A methionine on one helix of the target, UPF0342 protein Lreu_1268 from Limosilactobacillus reuteri, meets both CDR1 and CDR3 of the starting nanobody. Nothing here is measured: a model predicts every structure and every effect on binding.

Target sequence: MVVNIYDTANELSRQLRETQEYQGLQKAFEALKADGDTFDTFKKFQQAQADAQHKQMTGQQPTDDEIKNIQNLAKEVSGKKVVQDLMNQERQVDSMLQQLNKTITSPIQDLYSEVMPKMPGQE

Starting nanobody: QLQLVESGGGLVQAGGSMRLSCAASGSISSVRDGWHRQAPGKQRELVAAIDSGGATYDDSVKGRFTISRDNTKNTVYLQMNSLKVEDTAVYYCARELSKYLGLTYWGQGTQVTVSS

Predicted structure:
């Protein structure tokens, strides 16, 4: 059954793609893909994490060397400018999403505000 | 370049207190920070974590340990009170830089030894 609120959510998703925050994130991701050496290192990092996760799901533990390799790859990836730029853009998108969530959930907070005691310094 | 400087470990008597610090260099801020520990013969376990939603703790340390973060120094702390011999472990700082990319940066570890 189509509910009016979900039609609005779909429109919000379409508009999100047009925001400067999302477009900045998209451009930063394209810059990462265009930096071939960095993108290759990122893919190695993701594969090493996936292999370790799969190992844990089958009842095994990653070796100390495997953990060290993942940590070294994470250090290398996070030190690249294109990745740092991407992470900065992620934070701008996340800030926008936090504002949206606050707006969306405020009626629930308003509903219960009359019955909840308020203490000094409480947010 | 991101570097983590862990400090504060060492030897302490049971019942004592100790504060661990994990300072990150550079301007990159983390979205979630944590402390993990690994005792001899055991798996690494989460001790405490903090993000914009607040702090969470393992049941074994609740009420005794406090995680906090100083954003101006880009440093996360673990205040450990009422220490017990079973708290003896190597403690690792974990700094999550991106939740979408799964990038978490780990410290080298610092030994905490609690003697009876």
């Amino acid at each position: 059954m189509v509910v009016n609120i979900y039609d609005t959510a779909n429109e919000l998703s379409r508009q999100l793609r047009e925001t400067q925050e999302y477009q900045g994130l998209q451009k930063a991701f394209e810059a990462l893909k265009a930096d071939g050496d960095t993108f290759d290192t990122f893919k190695k990092f993701q594969q090493a994490q996936a292999d370790a996760q799969h190992k844990q799901m089958t009842g095994q533990q990653p070796t100390d060397d495997e953990i060290k390799n993942i940590q070294n790859l994470a250090k290398e990836v996070s030190g690249k400018k294109v990745v740092q730029d991407l992470m900065n853009q992620e934070r701008q998108v996340d800030s926008m999403l936090q504002q949206l969530n606050k707006t969306i959930t405020s009626p629930i907070q308003d509903l219960y505000s009359e019955v909840m005691p308020k203490m000094p310094g409480q947010e | 370049q991101l570097q983590l400087v862990e400090s504060g470990g060492g030897l302490v008597q049971a019942g004592g207190s100790m504060r661990l610090s994990c300072a990150a260099s550079g301007s990159i801020s983390s979205v979630r920070d944590g402390w993990h520990r690994q005792a001899p013969g055991k798996q690494r376990e989460l001790v405490a974590a903090i993000d914009s939603g607040g702090a969470t703790y393992d049941d074994s340390v609740k009420g005794r340990f406090t995680i906090s973060r100083d954003n101006t120094k880009n440093t996360v702390y673990l205040q450990m009170n009422s220490l017990k011999v079973e708290d003896t472990a190597v403690y690792y700082c974990a700094r999550e830089l991106s939740k979408y990319l799964g990038l978490t940066y780990w410290g080298q570890g610092t030994q905490v030894t609690v003697s009876s």

Numbering is sequential along each chain. Each step mutates the parent sequence, the best nanobody so far.

## Step 1

What comes of arginine in place of Lys99, which forms a salt bridge with target Asp94, and phenylalanine in place of Leu103, which touches target Phe45, Ala74 and Val77?

The variant is predicted to bind more weakly and is dropped. It has no reliable pose, and neither mutation can be blamed alone.

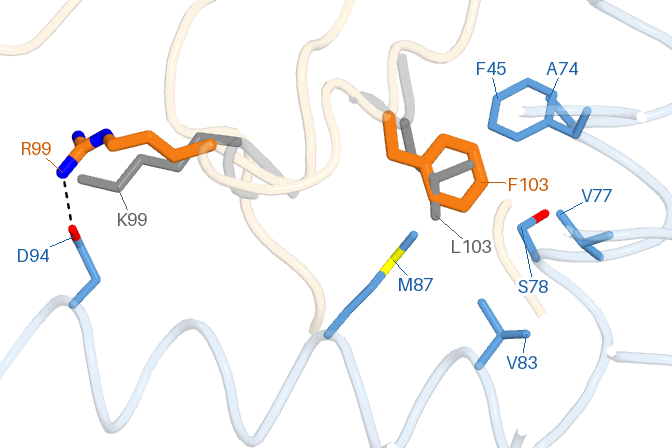
Phe103 and Arg99 (orange) over the old side chains (gray), with target Phe45, Val77 and Asp94 (blue). Each close-up shows one of several predicted models, with close polar atoms joined by dashes; only those that persist from model to model count as bonds in the text.

## Step 2

What about methionine in place of both Leu103, beside target Phe45, and Tyr105, which rests on target Lys75?

Predicted binding is about the same, so the parent sequence stays. Met103 reaches target Phe42, Val83 and Met87, and Met105 touches target Ala74 and Lys75. Packing lost by binder Ser98 and Tyr100 may offset the gains.

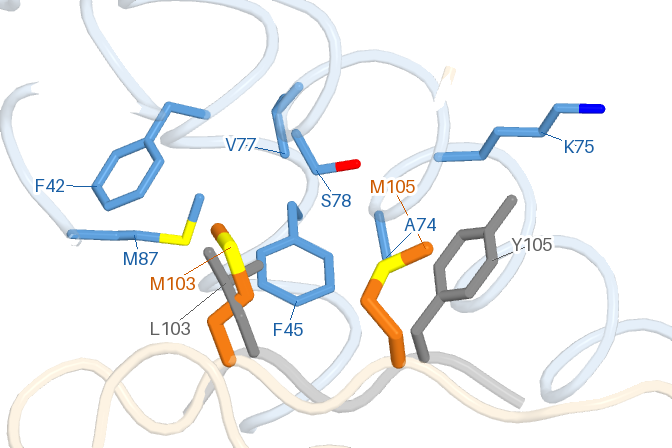
Methionines at 103 and 105, with target Phe42, Phe45, Lys75 and Met87.

## Step 3

How does the nanobody fare with aspartate in place of Ser30 and tyrosine in place of Ser52, which graze target Arg91 and Gln98 respectively?

It is expected to bind much as before, and neither mutation is kept. Tyr52 hydrogen-bonds to target Gln98 and the Asp94 backbone, but binder Lys99 loses its salt bridge, perhaps cancelling the benefit.

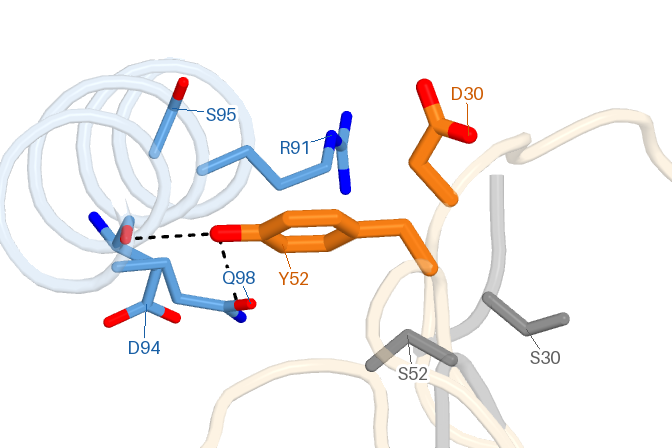
The new Tyr52 and Asp30, with target Arg91, Asp94 and Gln98.

## Step 4

Binder Ser98 touches target Met87 and hydrogen-bonds to target Glu90. What follows from arginine in place of Ser98, plus aspartate in place of Tyr105, beside target Lys75?

A far weaker binder is expected, and it is discarded. No dependable pose emerges. Although both charges look complementary to the target, position 98 may lack room for arginine.

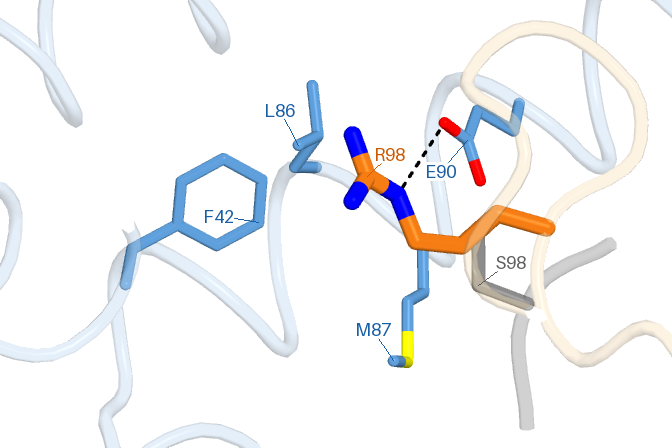
Arginine in place of Ser98, with target Met87 and Glu90.

## Step 5

What does phenylalanine do in place of Leu101, which lies against target Phe42 and Leu86?

This design is predicted to bind more tightly and becomes the parent sequence. Phe101 keeps both contacts, adds target Met87 and Glu90, and makes a backbone hydrogen bond to target Gln49. The broader ring probably covers this largely hydrophobic patch more fully.

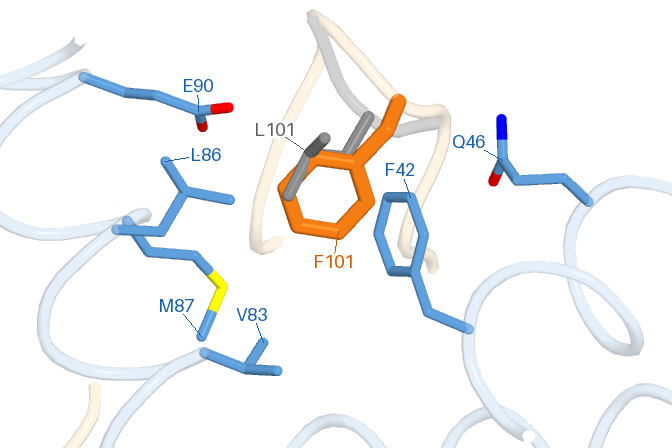
Phenylalanine in place of Leu101, with target Phe42, Leu86 and Met87.

## Step 6

What happens with arginine in place of Tyr100, which contacts target Glu90 and Asp94, and tyrosine in place of Leu103, which contacts target Phe45, Ala74, Ser78 and Met87?

Predicted binding is much weaker, and both mutations are dropped. The pose is uncertain, but losing Tyr100's hydrogen bond to target Asp94 or burying a hydroxyl at 103 could be costly.

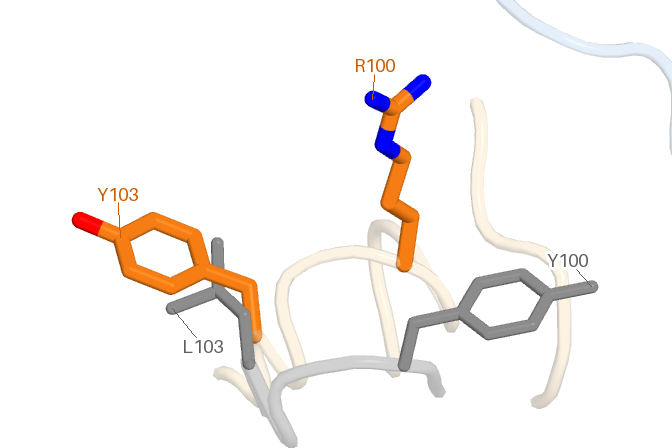
The new Tyr103 and Arg100, with the old binder laid onto the new pose.

## Step 7

And tyrosine in place of Ser30, which brushes target Arg91, with phenylalanine in place of Leu103, beside target Phe45 and Met87?

The result is expected to be a stronger binder, and both mutations carry forward. Phe103 meets target Phe45, Val77, Ser78, Val83 and Met87, while Tyr30 hardly reaches the target. Fuller hydrophobic packing is a plausible, though not isolated, cause, which casts suspicion on Arg99 in step 1.

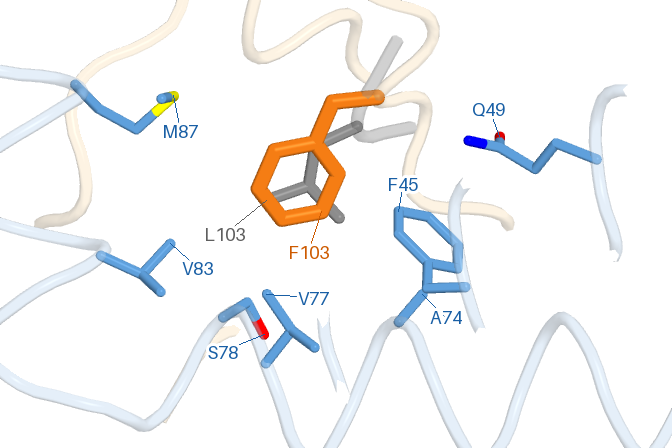
Phenylalanine in place of Leu103, with target Phe45, Val77, Val83 and Met87.

## Step 8

What is the effect of serine in place of Asp51 and threonine in place of Ala55, CDR2 residues without lasting target contact?

The nanobody is predicted to bind more tightly, and both join the parent sequence. Neither new residue holds the target. Binder Gly102 gains a backbone hydrogen bond to target Gln46, and binder Ser29 loses a hydrogen bond to target Asn88, leaving the improvement unexplained.

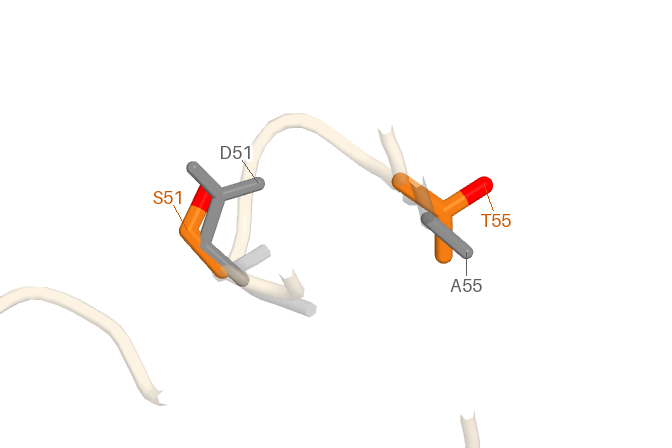
Serine in place of Asp51 and threonine in place of Ala55.

## Step 9

What about tyrosine in place of Ser98, the partner of target Glu90, and isoleucine in place of Phe103, which sits among target Phe45, Val77 and Val83?

This variant is predicted to bind far more weakly and is set aside. It cannot be placed with confidence; crowding at 98 or loss of the ring at 103 may be responsible.

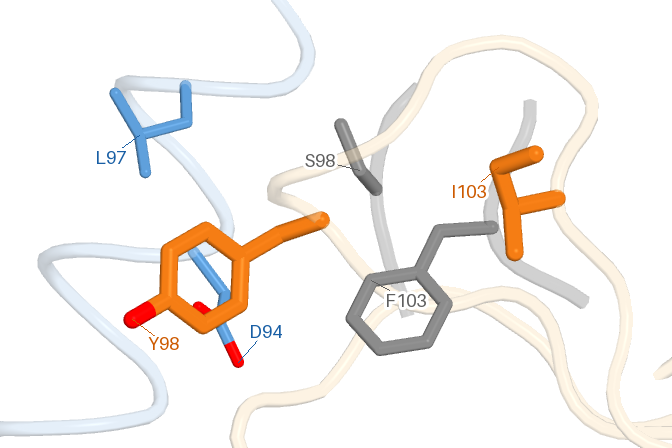
The new Ile103 and Tyr98, with target Asp94 and Leu97 and the old binder overlaid on the new pose.

## Step 10

What follows two reversions: alanine in place of Thr55, which has no steady partner, and leucine in place of Phe103, which spans target Phe45, Val83 and Met87?

A much weaker binder is expected, so the parent sequence stands. Ala55 makes no stable contact, and Leu103 touches target Phe45, Ala74 and Val77 but misses Ser78, Val83 and Met87. That smaller footprint may contribute, though the two effects cannot be separated.

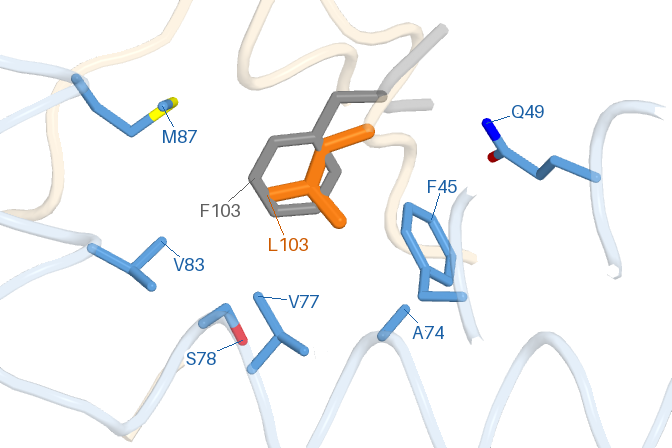
Leucine in place of Phe103, with target Phe45, Ala74 and Val77.

## Step 11

Binder Ser29 touches target Met87 and Asn88 and hydrogen-bonds to target Arg91. What comes of tryptophan in place of Ser29, with glutamine in place of Phe101, which covers target Phe42, Leu86 and Met87?

Predicted binding weakens sharply, and the pair is rejected. With no trustworthy pose, bulk at 29 and a polar amide on a hydrophobic patch are both possible causes.

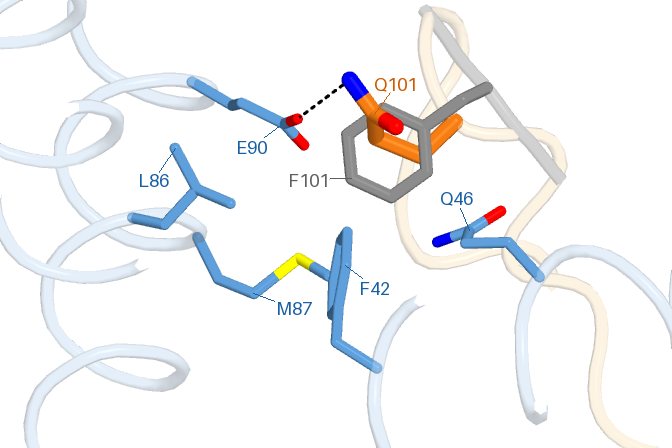
Glutamine in place of Phe101, with target Phe42, Leu86 and Met87.

## Step 12

How about tyrosine in place of Ser29 and isoleucine in place of Ser98, which hydrogen-bond to target Arg91 and Glu90 respectively?

The design is expected to be a far weaker binder and is not kept. Its pose is unresolved, but one or both sites may need a small side chain.

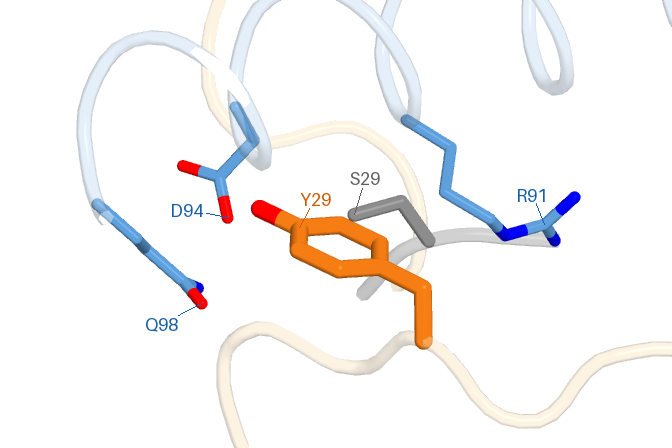
Tyrosine in place of Ser29, with target Arg91, Asp94 and Gln98 and the old binder superimposed on the new pose.

## Step 13

What happens with aspartate in place of Ser51, which lacks a steady partner, and leucine in place of Phe101, against target Phe42, Leu86 and Met87?

Predicted binding is roughly unchanged, and the parent sequence remains. Of those three, Leu101 keeps only Phe42, while its backbone hydrogen-bonds to target Gln46. New contacts from binder Tyr30 and Gln43 may compensate, suggesting that the ring's advantage depends on context.

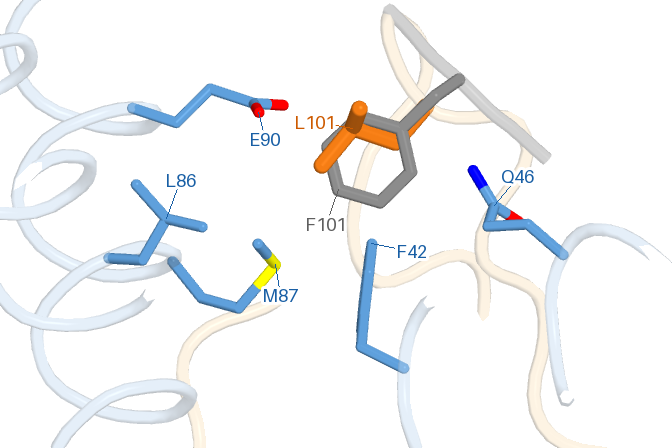
Leucine in place of Phe101, with target Phe42, Gln46 and Leu86.

## Step 14

What of tyrosine in place of Ile28, which touches target Ser78, Gln84 and Met87, and glutamate in place of Ser29, the partner of target Arg91?

The variant is predicted to bind much more weakly and is dropped. No convincing pose appears. Glutamate could pair with arginine, but either larger side chain may crowd CDR1.

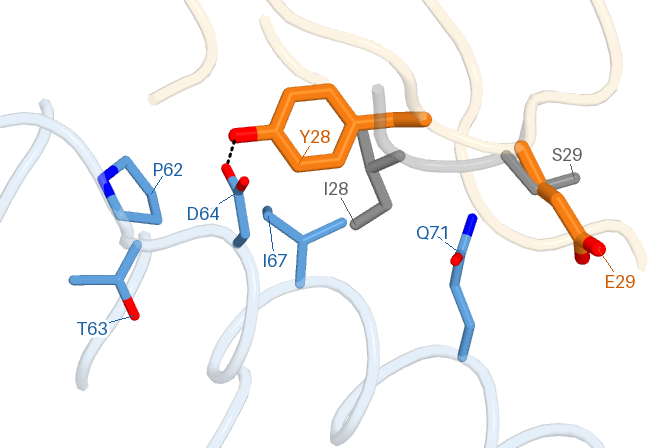
The new Tyr28 and Glu29, with target Asp64, Ile67 and Gln71 and the old binder laid onto the new pose.

## What does this target want?

The best design comes from step 8 and carries Tyr30, Ser51, Thr55, Phe101 and Phe103. It is predicted to bind far more tightly than the start, with moderate confidence in its interface.

Final sequence: QLQLVESGGGLVQAGGSMRLSCAASGSISYVRDGWHRQAPGKQRELVAAISSGGTTYDDSVKGRFTISRDNTKNTVYLQMNSLKVEDTAVYYCARELSKYFGFTYWGQGTQVTVSS

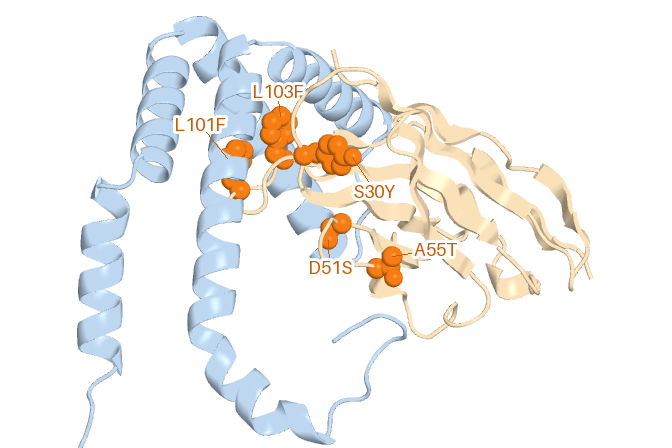
The final complex, with the target pale blue, the binder pale orange and mutated side chains as orange spheres.

The predictions favor hydrophobic CDR3 side chains around target Met87: phenylalanine at 103, against target Phe45, Val77 and Val83, and phenylalanine at 101, against target Phe42 and Leu86, where leucine can sometimes serve. Alongside them, binder Ile28 adds packing, small serines at 29 and 98 hydrogen-bond to target Arg91 and Glu90, and binder Lys99 and Tyr100 engage target Asp94.

On the evidence of paired mutations only, the predictions disfavor larger residues at 29 and 98, arginine at 99 or 100, and polar groups at 101 or 103.